User: A phenylalanine on a strand, with binder side chains gathered around it, marks this site on the lasso peptide biosynthesis B2 protein from Sphingomicrobium.

Target: MRRPPFSVYLEACMALAMARMALLARPSKTHFSASVGGAPASEEQVALIHRTLTAASRRLPFRTLCYEQALAARTMLARRRLSSRLHFGTGKTDGDLTAHVWLTSGERIVVGADEAARHIELARSPEPEA

Starting nanobody, numbered sequentially: QVQLVESGGGSVQAGGSLRLSCVASGDIRSLFALGWFRQAPGKEREGVAALWRIVGATYYADSVKGRFTVSLDNAKNTVYLQMNSLKPEDTALYYCAAQDPTGGLTIRPNKEYYWGQGTQVTVSA

Computed backbone of the complex, before any changes:
Amino acid sequence: MRRPPFSVYLEACMALAMARMALLARPSKTHFSASVGGAPASEEQVALIHRTLTAASRRLPFRTLCYEQALAARTMLARRRLSSRLHFGTGKTDGDLTAHVWLTSGERIVVGADEAARHIELARSPEPEA
Amino acid sequence: QVQLVESGGGSVQAGGSLRLSCVASGDIRSLFALGWFRQAPGKEREGVAALWRIVGATYYADSVKGRFTVSLDNAKNTVYLQMNSLKPEDTALYYCAAQDPTGGLTIRPNKEYYWGQGTQVTVSA
Repeated sequence: MRRPPFSVYLEACMALAMARMALLARPSKTHFSASVGGAPASEEQVALIHRTLTAASRRLPFRTLCYEQALAARTMLARRRLSSRLHFGTGKTDGDLTAHVWLTSGERIVVGADEAARHIELARSPEPEA
Repeated sequence: QVQLVESGGGSVQAGGSLRLSCVASGDIRSLFALGWFRQAPGKEREGVAALWRIVGATYYADSVKGRFTVSLDNAKNTVYLQMNSLKPEDTALYYCAAQDPTGGLTIRPNKEYYWGQGTQVTVSA
């Protein structure tokens, strides 16, 4: 089990902080947008980004939830010229209305896999050829 | 730091209509979801309708589908619940709710909602 390089960890911390600030500053739908085009991330790249964001999110002085983590992952992938897509879904309606965002690169879920399995997808971000 | 104020409740006969309003104020630009919950006496609070701002998607409880419509006036930061074909079973205290702006789009049970004070809807037979 390999720890992420310190520079990648710092990148993840910055990406999470920027995602939180962006979500506080602008309407949430403006961030549900196309990513850059590029190749899908490899299994190793997905694992690194997921692991690093998980570690970073535990160390930040503020909570980061599904949308912040998905946006941070998208930024890290985009900096590597790797493609991604955001997904939005909803769960059961009785009692508590739930909604989640997760991120894929190709066929792989980069963040939000547990939530993706428990939700019905309602929307995806546009294709990268925007 | 978000305040929600409901209005438009009242008494109406079965088959009638009411329109509830919820004005959102405070730091609301990043809110992800707005919705309506209700609680009848002796029953648990239940979700009625939601509007998710991320994609403009709406959702309705099965008991109100086709009768209720949720909408948003972005310019006034006001969410509406148009209630048609009202039934005595719709009698309840109706609450406006908003999802925590920093918590993403997940509205978890018992947490991370801003709530209004509620407005009473009474439907007589």

How do they meet?

Model: That phenylalanine is the target's F88, touched by the binder's W52, I54 and V55 in CDR2 and L105 in CDR3. All structures and binding effects here are computed, not measured. Each candidate is compared with the baseline, the best design so far.

User: What is the expected outcome of F32Y in CDR1?

Model: Likely comparable to the baseline. The binder's F32 lies against the target's L23, S28 and Y67. Tyrosine keeps only S28, so the other contacts seem dispensable at this stage. Phenylalanine stays.

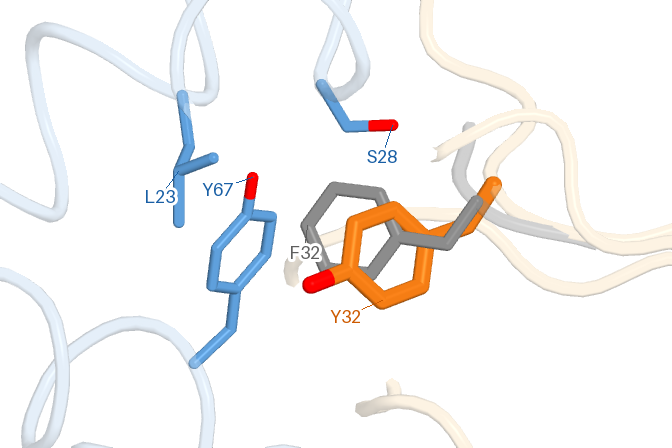
F32Y beside target L23, S28 and Y67, with the old side chain gray, the new one orange and target residues blue. In every panel, a dashed line is a polar contact in that particular model; the discussion ignores those that don't recur across predictions.

User: Tighter or looser binding after F32L/W52K?

Model: Predicted to be looser, with no reliable pose. W52 covers the target's F88, T90 and A99, a largely nonpolar surface that probably suits lysine poorly, but the two substitutions cannot be judged separately.

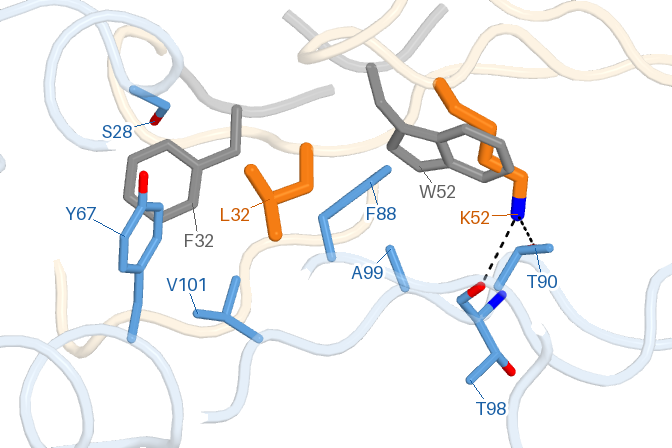
F32L/W52K with target S28, Y67, F88, T90 and A99.

User: Does F32N compromise recognition of the target?

Model: No, predicted recognition is about the same. Asparagine trades the ring's packing for a hydrogen bond to the target's S28, suggesting that this position tolerates polarity. The baseline stands.

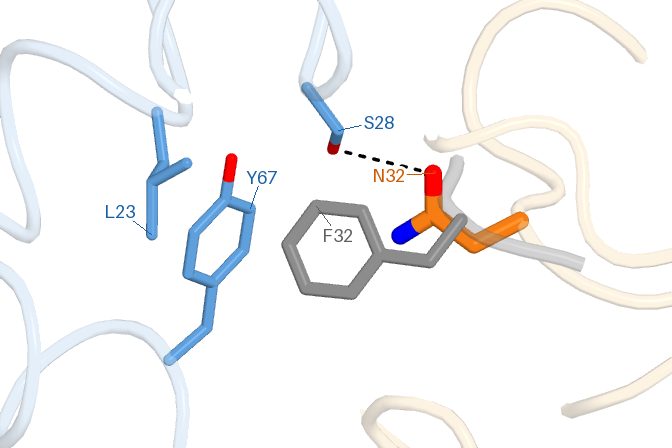
F32N with target L23, S28 and Y67.

User: Does binding rise after G103W in CDR3?

Model: No, it is predicted to fall. The glycine only grazes the target's L65 and E68, and with tryptophan the binder cannot be placed confidently. The loop may lack room there, or need glycine's flexibility.

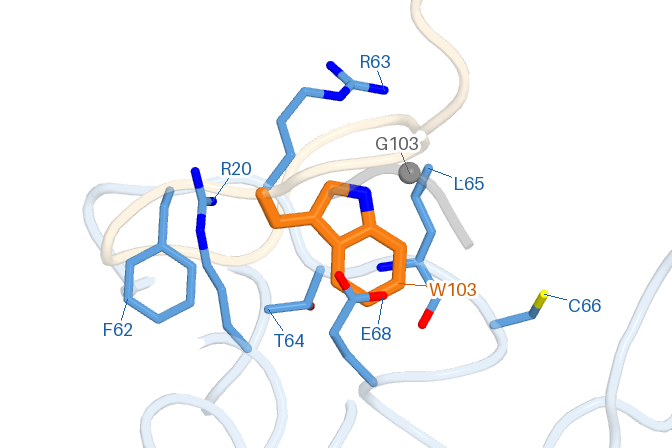
G103W laid onto the earlier pose, near target R20, R63, L65 and E68.

User: Which way does affinity move with E112M?

Model: It stays put in the predictions. This CDR3 glutamate just brushes the target's R63, and methionine finds no lasting partner, so little seems at stake. Glutamate remains.

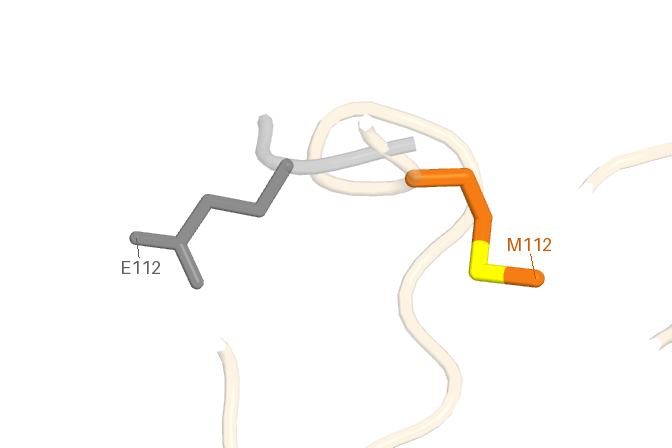
E112M, with the old binder laid onto the new pose and no target residue close enough to draw.

User: What should I expect from V55N?

Model: Binding is likely much impaired, and the pose is uncertain. Valine sits against the target's F32, F88 and A123. Burying a polar amide there would probably cost hydrogen bonds to water without replacing them.

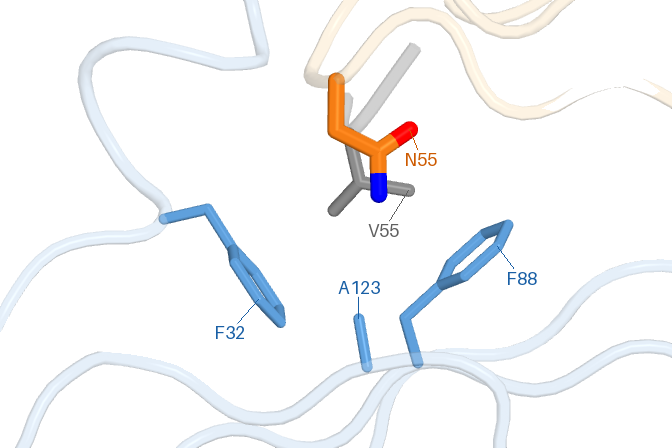
V55N laid onto the earlier pose, with target F32, F88 and A123.

User: Tighter or looser with W52Y/G56D, both in CDR2?

Model: Tighter, as modelled, and this becomes the baseline. Tyrosine keeps tryptophan's partners on the target, adds L122, and hydrogen-bonds to T90 and the backbone of L97. Aspartate just reaches the target's K29, where glycine had no steady contact. The pose also shifts, letting the backbones of binder R29 and S30 bond to the target's S28. Neither substitution can take sole credit.

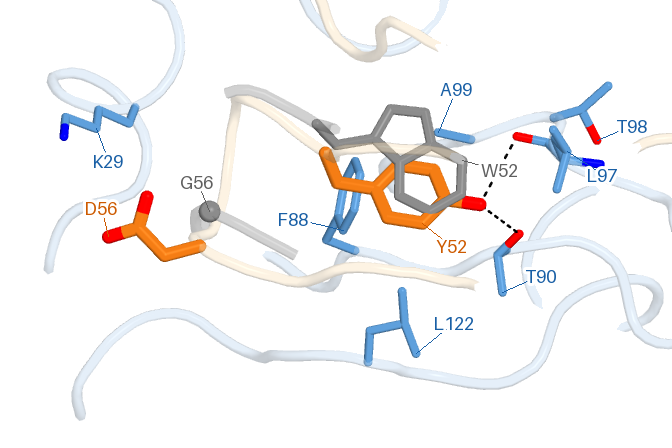
W52Y/G56D with target K29, F88, T90, L97, A99 and L122.

User: Does Y52V compromise recognition?

Model: Yes, severely, according to the prediction, and no dependable pose emerges. Valine is probably too short to span the target's F88, T90, A99 and L122, and it has no hydroxyl for hydrogen bonding.

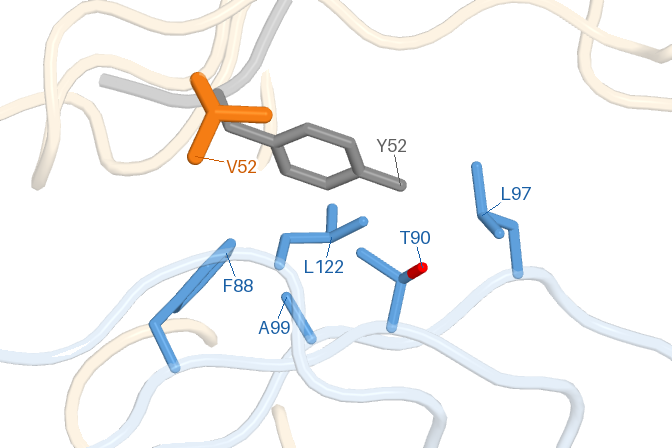
Y52V with target F88, T90, L97, A99 and L122.

User: Does binding rise after V55L/L105I?

Model: No, predicted binding falls sharply. Leucine 55 keeps the target's F32 but loses F88 and A123. Position 105, which lies against the target's L24 in the baseline, moves to V111 as the pose shifts, and CDR1 loses its bonds to the target's S28. Both substitutions preserve hydrophobicity, so shape is the likely problem, though either could be responsible.

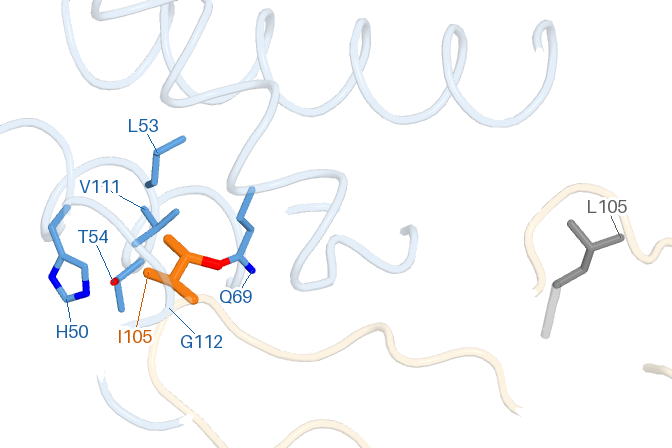
L105I, with the old binder laid onto the new pose, near target Q69, V111 and G112.

User: Which direction does affinity take with I54Y?

Model: Downward, in the model. Isoleucine nestles among the target's F32, Y67 and F88. Tyrosine leaves them for the target's S28, and CDR1's bonds to that serine disappear. The ring seems a poor fit for this aromatic recess.

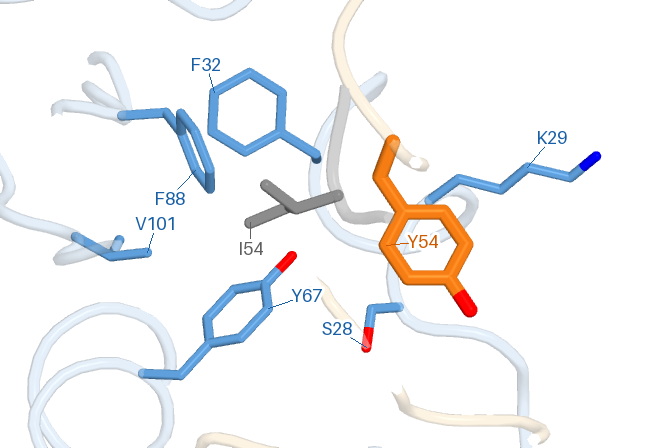
I54Y with target S28, F32, Y67 and F88.

User: What is the expected outcome of T102V in CDR3?

Model: Likely improved, and it is carried forward. Threonine touches the target's L23, while valine also reaches R20 and L24. Replacing a hydroxyl with a methyl plausibly suits this leucine-rich helix without adding bulk. New backbone hydrogen bonds join binder L31, G104 and T106 to target S28, R63 and P61, respectively. The binder's Y52 loses its bond to the target's T90, so that bond appears optional.

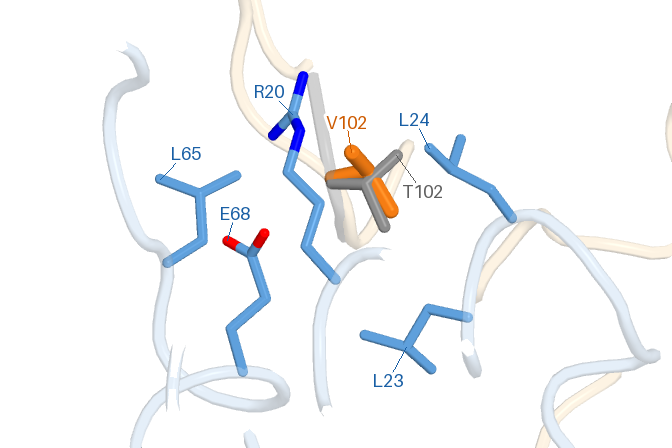
T102V with target R20, L23 and L24.

User: Tighter or looser after V102W?

Model: Looser, by prediction. Tryptophan gives up the target's R20, L23 and L24 and only skims R63 and L65, while binder R29 and L31 let go of the target's S28. This spot seems to favor a compact nonpolar group.

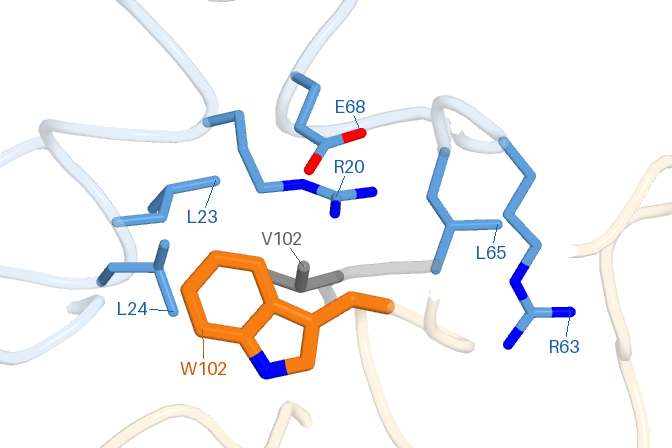
V102W with target R20, L23, L24, R63 and L65.

User: Does I54A/V55L compromise recognition?

Model: Yes, predicted recognition is badly compromised, with no trustworthy pose. Both original residues press on the target's F32 and F88. Alanine may leave a gap and leucine may crowd its neighbors, but their effects are not separated.

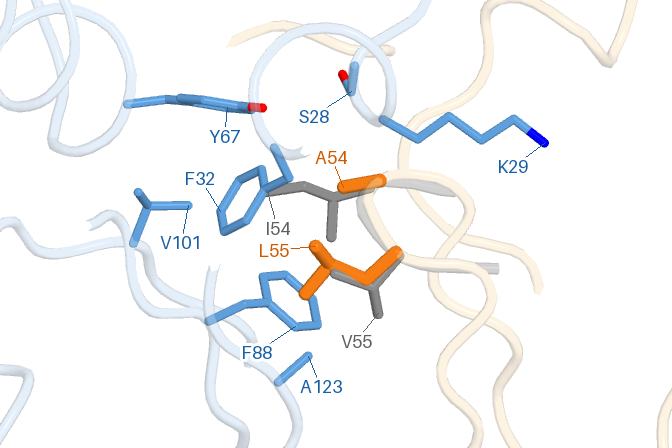
I54A/V55L with target F32, Y67, F88 and A123.

User: Does binding rise with I54W?

Model: No, it is expected to drop steeply. Tryptophan keeps the target's S28 and Y67 and adds P27 and K29, but abandons F32 and F88. Binder R29 and L31 lose their bonds to that serine too. As with tyrosine, a large ring apparently cannot sit where isoleucine does.

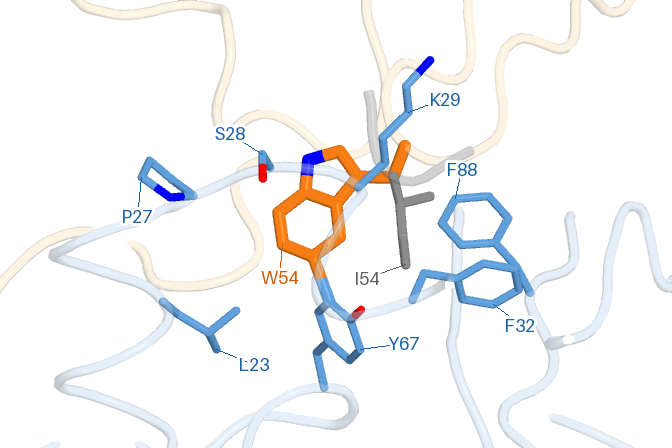
I54W with target P27, S28, K29, F32, Y67 and F88.

User: Which way does affinity go with Y113G in CDR3?

Model: Computed affinity goes down. Tyrosine rests on the target's T98, and glycine makes no stable contact. The pose shifts, and new contacts with the target's K92, L97 and A99 come at the expense of CDR1's bonds to S28. The ring may help position the binder.

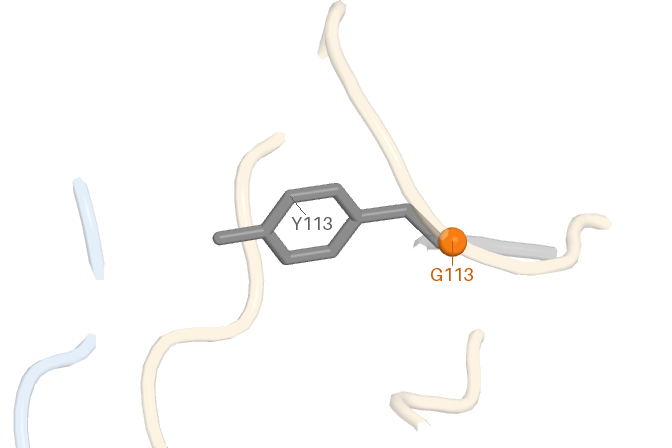
Y113G, with the old binder laid onto the new pose and no target residue close enough to draw.

User: What is the expected outcome of S30F in CDR1?

Model: Likely improved, making it the new baseline. Serine offers only a backbone bond to the target's S28. Phenylalanine keeps it and lies across the target's L24, A25, R26 and P27, where a helix gives way to a loop. The gain probably comes from covering that nonpolar surface. The binder's F32 also reaches the target's F88.

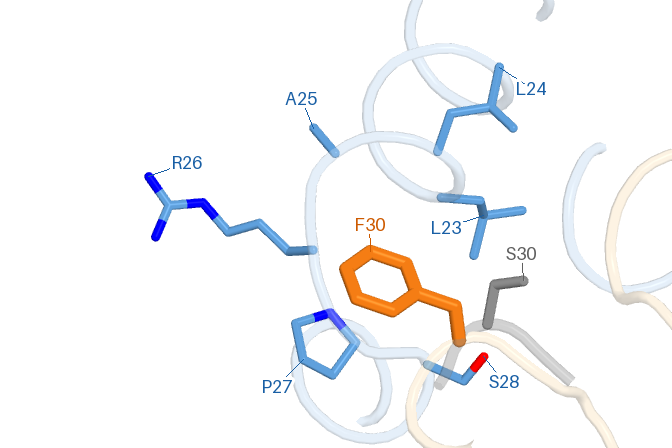
S30F with target L24, A25, R26, P27 and S28.

User: Which design is best overall?

Model: The one carrying S30F/W52Y/G56D/T102V, predicted to bind far better than the start, with a confidently modelled interface.

Its sequence: QVQLVESGGGSVQAGGSLRLSCVASGDIRFLFALGWFRQAPGKEREGVAALYRIVDATYYADSVKGRFTVSLDNAKNTVYLQMNSLKPEDTALYYCAAQDPVGGLTIRPNKEYYWGQGTQVTVSA

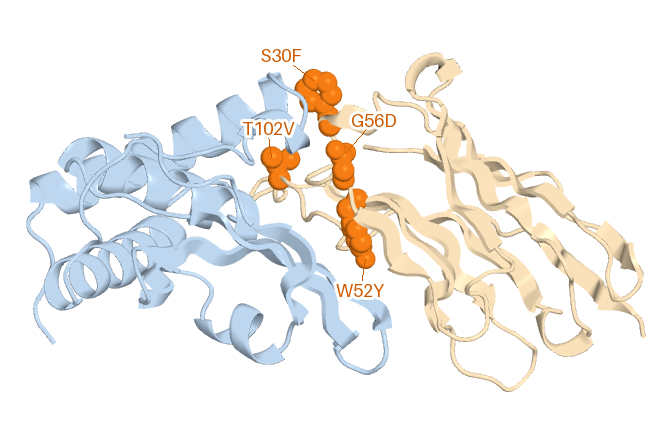
The final complex, with the target pale blue, the binder pale orange and side chains that differ from the start as orange spheres.

User: What does this target want from a binder?

Model: The predictions favor close nonpolar packing around the target's F32, Y67 and F88, supplied by isoleucine at binder position 54, valine at 55 and an aromatic ring at 52. Along the target's R20 to P27, they favor compact valine at 102 and broad phenylalanine at 30.

They also favor keeping the CDR1 backbone bonded to the target's S28, glycine at 103 and tyrosine at 113. In the final model, binder D56, R45 and E112 form salt bridges with target K29, D96 and R63, though the value of those bridges is not isolated. Binder positions 32 and 112 appear tolerant, at least in the starting design.

The substitutions to avoid, on these predictions, are large rings at 54, 102 or 103, a polar amide at 55, and a short side chain at 52. Leucine at 55 is suspect, but it appears only alongside other substitutions.